# Tuning a minibinder against a Geovibrionaceae methyltransferase domain

The starting design is a 65-residue minibinder aimed at a SAM-dependent methyltransferase RsmB/NOP-type domain-containing protein from Geovibrionaceae. All structures and binding changes here come from computation, not experiment.

Target: MADRYRRRLYELLRSFYMGVLAEDYFEDSAEQRLYRKIYFETFRHLGFIEKCLRQLYKELPGPDLRAALALGASQILFMDDIPDYAAVNESVTLVQPNKKSFVNAVLRNLIRRKEEFQANYSVREDFPGWFVKRWEKRLGEDLEAFLYDLNTKPSFYGINRDTMVLEKLEERSDNYIMDKASFAIAKLAGDCTPMSVLDCCAAPGGKTFVLSETYPDARIFAVEKNPARFEKLKENMAGMGLGNVDCVNSDIMELKTEAEFDLVLLDAPCTAIGTIKRHPEVRWFRNLDSLRENGALQLEMLKKVSTFISKGGIIIYSVCSMEPEETTDVIEAFLKHDSSFQVIEPSCDAEFKNGKYFLSLPYKNDSDGFFGAVLTKNF

Starting design: MVSEEFKKNFLKILRKAFNDEDAKAILKLHVKNIDKFPGLQEMSDKEIKKHLKRRIPFMPLKFDD

Backbone model:
Amino acid sequence: MADRYRRRLYELLRSFYMGVLAEDYFEDSAEQRLYRKIYFETFRHLGFIEKCLRQLYKELPGPDLRAALALGASQILFMDDIPDYAAVNESVTLVQPNKKSFVNAVLRNLIRRKEEFQANYSVREDFPGWFVKRWEKRLGEDLEAFLYDLNTKPSFYGINRDTMVLEKLEERSDNYIMDKASFAIAKLAGDCTPMSVLDCCAAPGGKTFVLSETYPDARIFAVEKNPARFEKLKENMAGMGLGNVDCVNSDIMELKTEAEFDLVLLDAPCTAIGTIKRHPEVRWFRNLDSLRENGALQLEMLKKVSTFISKGGIIIYSVCSMEPEETTDVIEAFLKHDSSFQVIEPSCDAEFKNGKYFLSLPYKNDSDGFFGAVLTKNF
Amino acid sequence: MVSEEFKKNFLKILRKAFNDEDAKAILKLHVKNIDKFPGLQEMSDKEIKKHLKRRIPFMPLKFDD
Repeated sequence: MADRYRRRLYELLRSFYMGVLAEDYFEDSAEQRLYRKIYFETFRHLGFIEKCLRQLYKELPGPDLRAALALGASQILFMDDIPDYAAVNESVTLVQPNKKSFVNAVLRNLIRRKEEFQANYSVREDFPGWFVKRWEKRLGEDLEAFLYDLNTKPSFYGINRDTMVLEKLEERSDNYIMDKASFAIAKLAGDCTPMSVLDCCAAPGGKTFVLSETYPDARIFAVEKNPARFEKLKENMAGMGLGNVDCVNSDIMELKTEAEFDLVLLDAPCTAIGTIKRHPEVRWFRNLDSLRENGALQLEMLKKVSTFISKGGIIIYSVCSMEPEETTDVIEAFLKHDSSFQVIEPSCDAEFKNGKYFLSLPYKNDSDGFFGAVLTKNF
Repeated sequence: MVSEEFKKNFLKILRKAFNDEDAKAILKLHVKNIDKFPGLQEMSDKEIKKHLKRRIPFMPLKFDD
């Protein structure tokens, strides 16, 4: 019976409307596939859904009602394979008895105006206003192609372990799955021969693996703060048989070491706004303040790890974000802070080059949105 | 670990913007997920209101006294 998956999806939406971001709840399996699709359709179109629903009630309802309404509305407006009456009935069963008539009335009114609402649909409505305004200035005529692509299924790439070549996959597989841009980020230092490598925020270990294979003679220290994520990192490194990786359960900001590193990867915690294709809900939990706060943290982390780098050593700074506050602003502030560093050309395919930096955009590069900068410490 | 003092204060703030049923539900969910909100228990009332305005989507929250 699919009733438990419907209730789980409702609780995820209810949690979202209460300000708590849910983690992944739906596997790509035959059993869960429908509710995974409804999850993606709902979060992809939630701005438009909310615009439509606001025309159908006088006073803004609470989180439990909004979750039931959003769930029903996404199916009615965007999923032709689901009968409208079934979508209404499913949402009505999810709320308390004294609230059922309200949900029923709103969703039936939505159905009456369905064609009017669909005729007024714009992909711009699927994103926060600040995001649309900003990216309109950056992309001009390409804006709608960019936004549309963000609402499409992400491509899957996997590493062939025998060749270390990244291959596009039809579906999930036993290959080591890694985003195309994330793979490229791990290789940005190019043809160098580091003796010691620091991976500052390593879990779950995808970039650590690529570093280990790229620099097999190096000793790699893979740091992770969170105990649960650290255990996953250790499992992954052991499962791959990587003999040159030492996992360290530590906060990089509190790490004290006399060791100097020839190569440092700072894949910094960020808003993850660049991962909207895989995590459509992220667009609704991020704003300009969260970008600024993450940028400030990222700068402090970059300053900290820069104290570990040897003269002539390389820092790769990366984030899964395309936004200035987490990217170029961080690098510019760091260079003002420490003039012993300079930006050098990233070692990557031309498609990823953007001025002095690496930049991937989903609609152009068939990847998540990633930024990368390669910094070297002067002799 | 969530202190009873924080729970009382957070609920008081939530009740300014939500009915009692919704305020209690939001409190319960934040307590269950407190690890996702580092520093929340140390925030001032002003900071908590700002946090809620940023985190509760599609809703222009007003905290009436």

The binder's second helix lies across the target's Met18 and Val20. Its third helix ends near the target's Gly19 and Glu293, and the following loop reaches Phe16, Leu60, Trp284 and their neighbors.

## 1. Glu21Gln/Ile56Phe

The binder's Glu21, in helix 2, forms a salt bridge with the target's Lys99 but sits near the like-charged Asp64. Loop residue Ile56 touches the target's Met18. With both substituted, the mutant is predicted to bind about as tightly as the starting design, which we keep.

Gln21 has no lasting contact, while Phe56 spreads over the target's Tyr17, Met18 and Gly19. Losing an attraction and a repulsion together may roughly cancel, but the two substitutions cannot be judged separately.

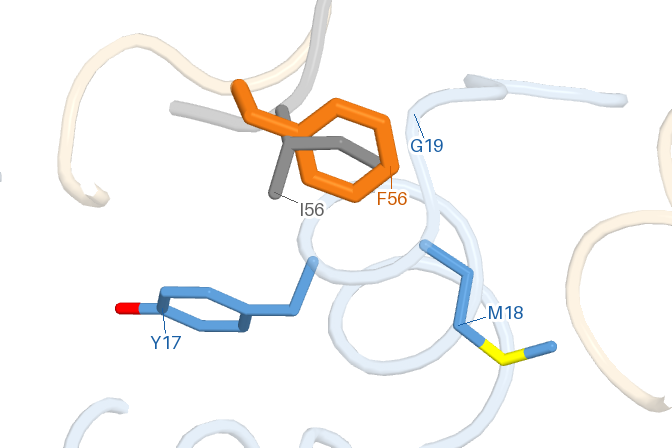
Ile56Phe beside the target's Tyr17, Met18 and Gly19, with the old side chain gray, the new one orange and target residues blue. Only one of the repeated predictions is pictured each time, with dashes for its possible hydrogen bonds; the description keeps to bonds found in a majority of the models.

## 2. Lys36Leu

Lys36, in binder helix 2, hydrogen-bonds to the backbone of the target's Leu21. On trying leucine, modelled binding holds steady, and the starting design stays.

Leu36 rests against the target's Ala22 instead. The hydrogen bond seems either modest in value or replaceable by nonpolar contact.

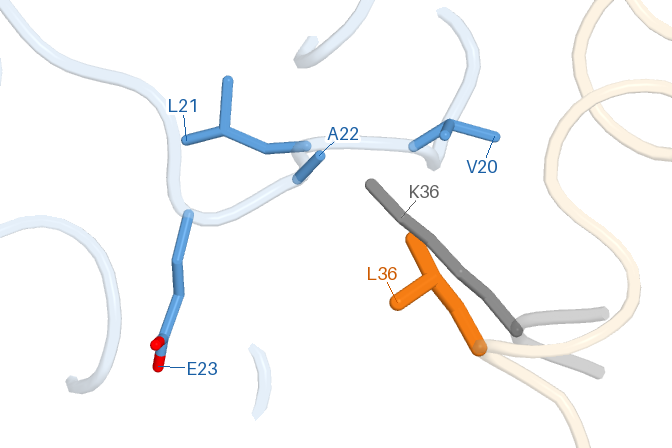
Lys36Leu with target residues Val20 to Glu23.

## 3. Ile56Tyr/Met59Gln

In the binder's loop, Ile56 touches the target's Met18, and Met59 its Leu60. If both substitutions are made, the binder is expected to bind worse, so we drop the pair.

Tyr56 contacts the target's Met18 and Gly19 and hydrogen-bonds to the Met18 backbone. Gln59 keeps Leu60 and hydrogen-bonds to the target's Arg66. These added bonds do not explain the decline.

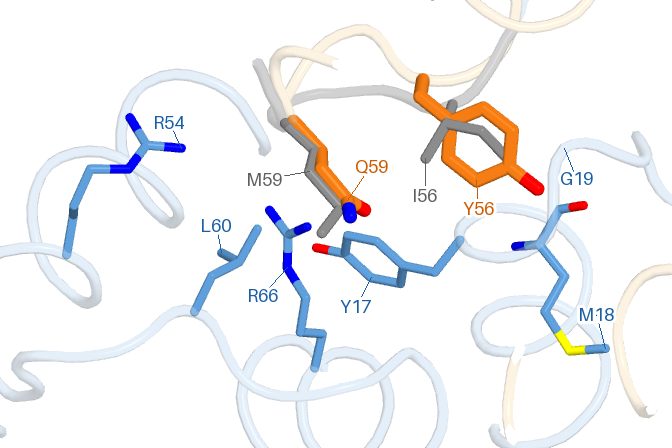
Ile56Tyr/Met59Gln with target residues including Met18, Gly19, Leu60 and Arg66.

## 4. Phe58Val/Met59Phe

The binder's Phe58 sits in a pocket formed by the target's Phe16, Leu46, Gly47, Glu50 and Trp284, and its backbone hydrogen-bonds to Arg66. Met59 touches the target's Leu60. This mutant is predicted to be a far looser binder than the starting design and is discarded.

Val58 reaches only Leu46 and Glu50 and loses the backbone bond, while Phe59 meets the target's Arg54 and Leu60. An underfilled pocket is the likely cost, though Phe59 may contribute.

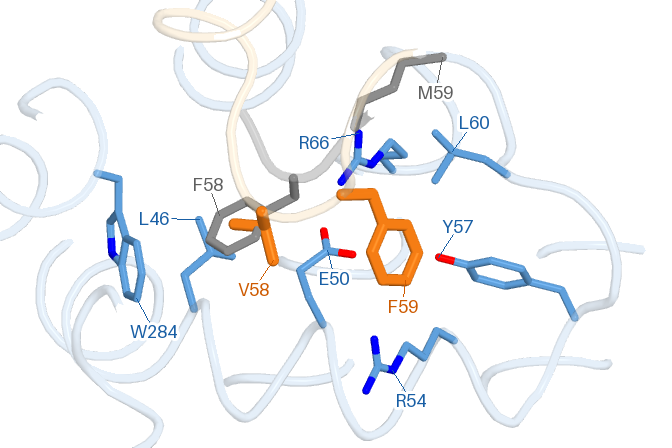
Phe58Val/Met59Phe with target residues including Leu46, Glu50, Leu60 and Trp284.

## 5. Arg55His/Met59Gln

Arg55, in binder helix 3, lies against the target's Gly19 and hydrogen-bonds to its backbone. Met59 touches the target's Leu60. With this pair, computed binding rises, making it the best design so far and carrying both substitutions forward.

His55 only grazes the target's Gly19 and Phe285. Gln59 keeps Leu60 and offers its polar amide to Arg66 for a hydrogen bond. That bond may help, but it also formed in mutant 3, so neither substitution can claim the gain alone.

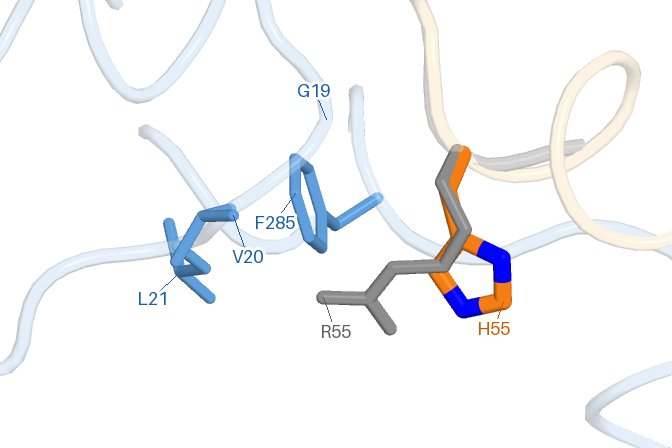
Arg55His with the target's Gly19, Val20, Leu21 and Phe285.

## 6. Leu29Phe

Leu29, in binder helix 2, nestles among the target's Ser15, Met18 and Val20. If it becomes phenylalanine, the binder is expected to bind much worse, so leucine stays.

Phe29 touches the same residues, but the binder's Ile26 shifts from the target's Met18 to Pro63, and its His30 loses Val20. The bulkier ring probably displaces the helix.

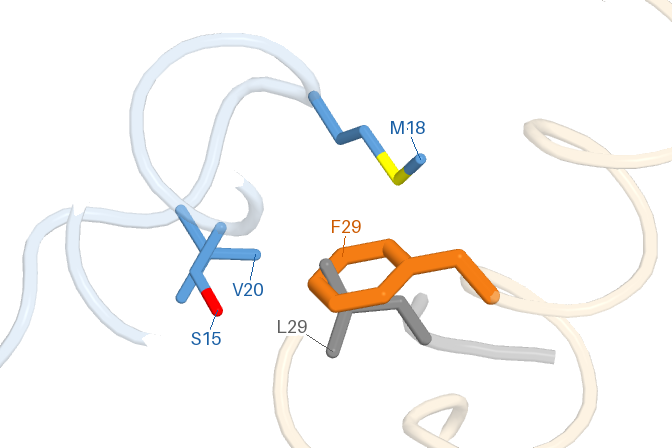
Leu29Phe with the target's Ser15, Met18 and Val20.

## 7. Ile56Leu

The binder's Ile56 touches the target's Met18. Leucine here gives a tighter predicted binder, which becomes the best design so far.

Leu56 covers both Met18 and Gly19. The binder's His30 also gains Gly19, and its Lys50 reaches the target's Asp289 and forms a salt bridge with Glu293, although Gln59 leaves Leu60. The aromatics tried at 56 reached Gly19 too, so leucine's advantage may be its shape: branched farther from the backbone than isoleucine, without a ring's bulk.

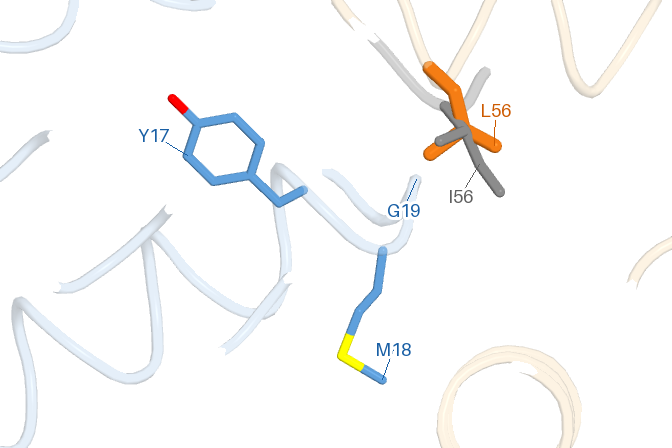
Ile56Leu with the target's Tyr17, Met18 and Gly19.

## 8. Phe37Gln/Phe58Asn

The binder's Phe37, in a loop, covers the target's Val20, and Phe58 fills the pocket. With both made polar, modelled binding drops sharply, and the pair is rejected.

The mutant cannot be placed reliably on the target, so there are no new contacts to read. Removing hydrophobic surface from two sites plausibly costs too much.

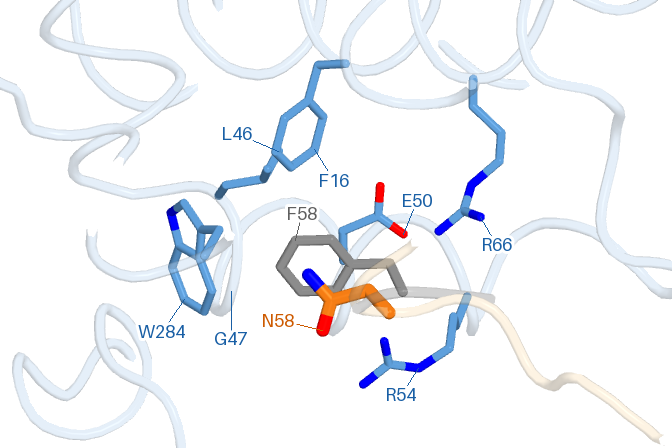
Phe58Asn with target residues including Phe16, Leu46 and Trp284.

## 9. Arg54Tyr

The binder's Arg54, in helix 3, touches the target's Asn287 and Ser290 and forms a salt bridge with Glu293. With tyrosine, it is expected to bind worse, so arginine stays.

Tyr54 keeps Asn287 and hydrogen-bonds to Asp289, but Glu293 loses its bridges to both binder positions 54 and 50. This acidic patch appears to prefer a positive charge.

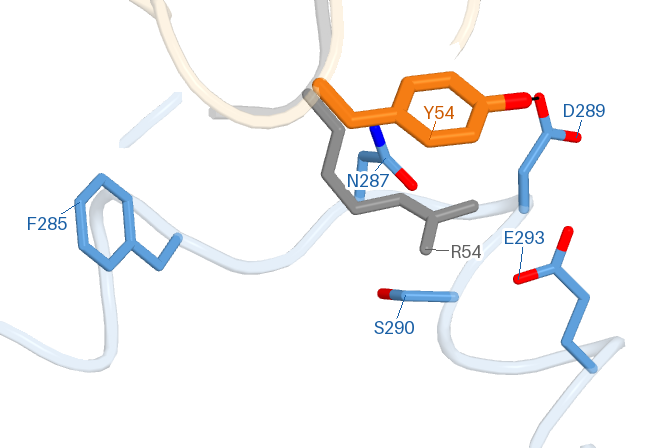
Arg54Tyr with target residues including Asn287, Asp289 and Glu293.

## 10. Pro57Leu

Pro57, in the binder's loop, rests against the target's Phe16 and Trp284. The leucine mutant is a looser predicted binder than the best design so far and is set aside.

Leu57 keeps both partners, and the binder's Lys36 gains a salt bridge with the target's Glu23. However, its Lys50 loses Asp289 and Glu293, and His55 loses Phe285. Proline's rigidity may hold this stretch in position.

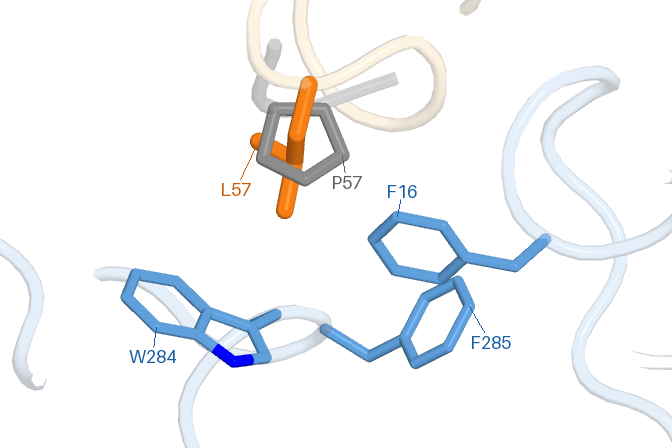
Pro57Leu with the target's Phe16, Trp284 and Phe285.

## 11. Arg54Ile/Phe58Tyr

The binder's Arg54 pairs with the target's Glu293, and Phe58 occupies the pocket. On trying both substitutions, computed binding falls steeply, and neither is kept.

Ile54 merely brushes the target's Asn287. Tyr58 retains the pocket contacts, though the binder's Pro57 loses Phe16. The missing charge fits mutant 9, and burying a hydroxyl could add a penalty, but this pair does not isolate either effect.

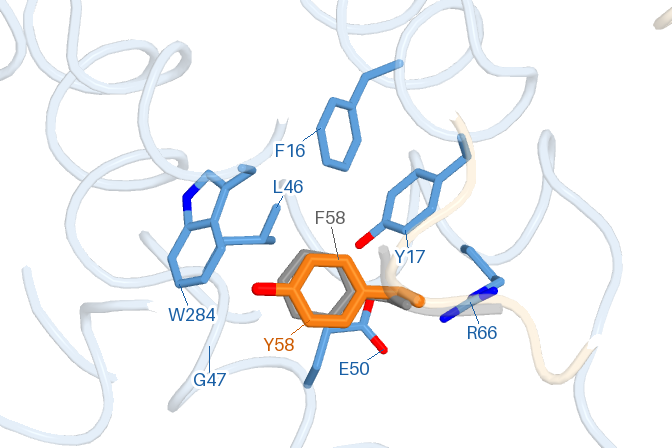
Phe58Tyr with target residues including Phe16, Leu46, Glu50 and Trp284.

## 12. His55Gln/Phe58Leu

The binder's His55 now touches the target's Gly19 and Phe285, and Phe58 fills the pocket. If both change, the binder is expected to bind worse, so we keep neither.

Gln55 hydrogen-bonds to the Gly19 backbone but loses Phe285. Leu58 keeps Phe16, Leu46 and Trp284, and its backbone bonds to the target's Arg54 and Arg66, yet it misses Gly47 and Glu50. Incomplete filling is a plausible cause, though Gln55 may share responsibility.

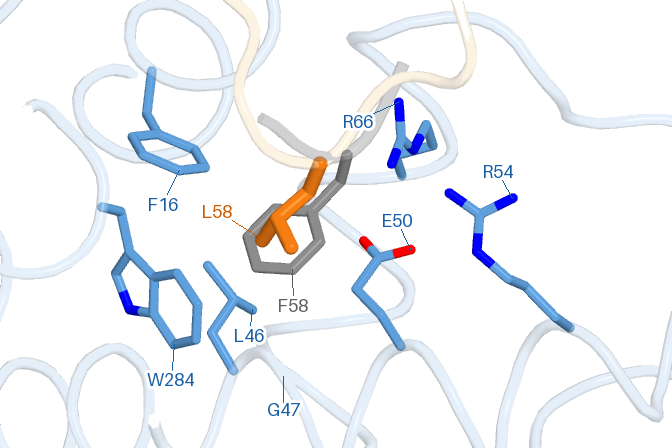
Phe58Leu with target residues including Phe16, Leu46, Trp284 and Arg66.

## 13. Phe18Met

The binder's Phe18, in a loop, only skims the target's Pro63. Methionine yields a looser predicted binder and is not adopted.

The new side chain has no persistent target contact. Farther away, the binder's Lys50, Leu56 and Pro57 lose the target's Glu293, Gly19 and Phe16, respectively. Phe18 may support the binder's own fold, since its direct contact explains little.

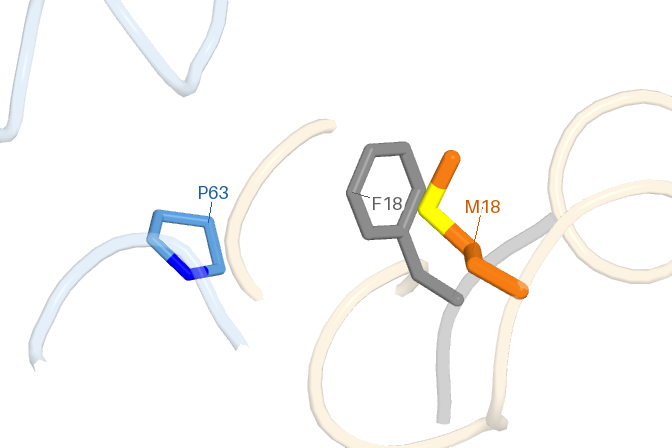
Phe18Met with the target's Pro63.

## 14. Asp22Trp/Leu29Tyr

In binder helix 2, Asp22 touches the target's Pro63 near the like-charged Asp64, and Leu29 meets Ser15, Met18 and Val20. With these substitutions, modelled binding drops greatly, and both are discarded.

Trp22 makes broad contact, including the target's Tyr17, Met18, Leu60 and Arg66. Tyr29 hydrogen-bonds to the target's Glu11 but loses Val20, as does the binder's His30. Given mutant 6, the ring at 29 is the likelier problem, leaving Trp22's own effect unknown.

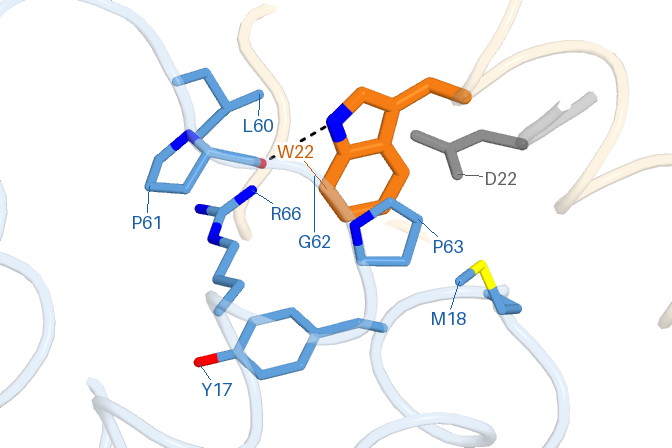
Asp22Trp with target residues including Tyr17, Met18, Pro63 and Arg66.

## 15. His55Thr

The binder's His55 contacts the target's Gly19 and Phe285. With threonine, it is expected to bind about equally well, and histidine stays.

Thr55 keeps only Gly19, and the binder's Arg54 loses the target's Ser290. The histidine ring therefore seems dispensable.

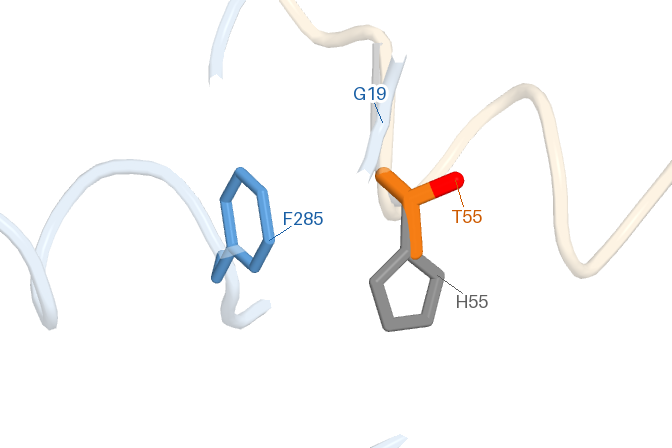
His55Thr with the target's Gly19 and Phe285.

## What the predictions favor

The best design overall is mutant 7, carrying Arg55His/Ile56Leu/Met59Gln. It is predicted to bind better than the starting design, with a confidently modelled interface.

Final design: MVSEEFKKNFLKILRKAFNDEDAKAILKLHVKNIDKFPGLQEMSDKEIKKHLKRHLPFQPLKFDD

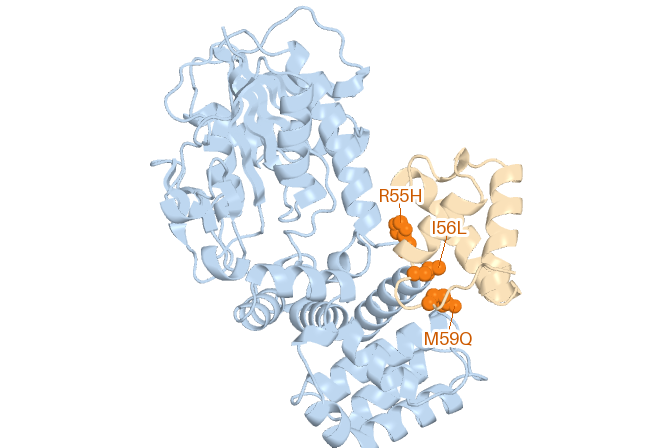
The final complex, with the target pale blue, the binder pale orange and side chains that differ from the start as orange spheres.

The predictions favor leucines at binder positions 29 and 56, against the target's stretch from Ser15 to Val20, and phenylalanine at 58, in the pocket lined by Phe16, Leu46 and Trp284. Every replacement of Phe58 fared worse, though always alongside another substitution. The binder's Pro57 and Phe18 are worth keeping, perhaps for shape.

The target's acidic Asp289 and Glu293 suit positive partners, here the binder's Lys50 and Arg54, and its Arg66 accepts a hydrogen bond with binder Gln59. Binder positions 36 and 55 allow some variation. The predictions argue against aromatics at 29, smaller or polar side chains at 58, and uncharged ones at 54. Extra contacts seem to offer little when they unsettle this fit.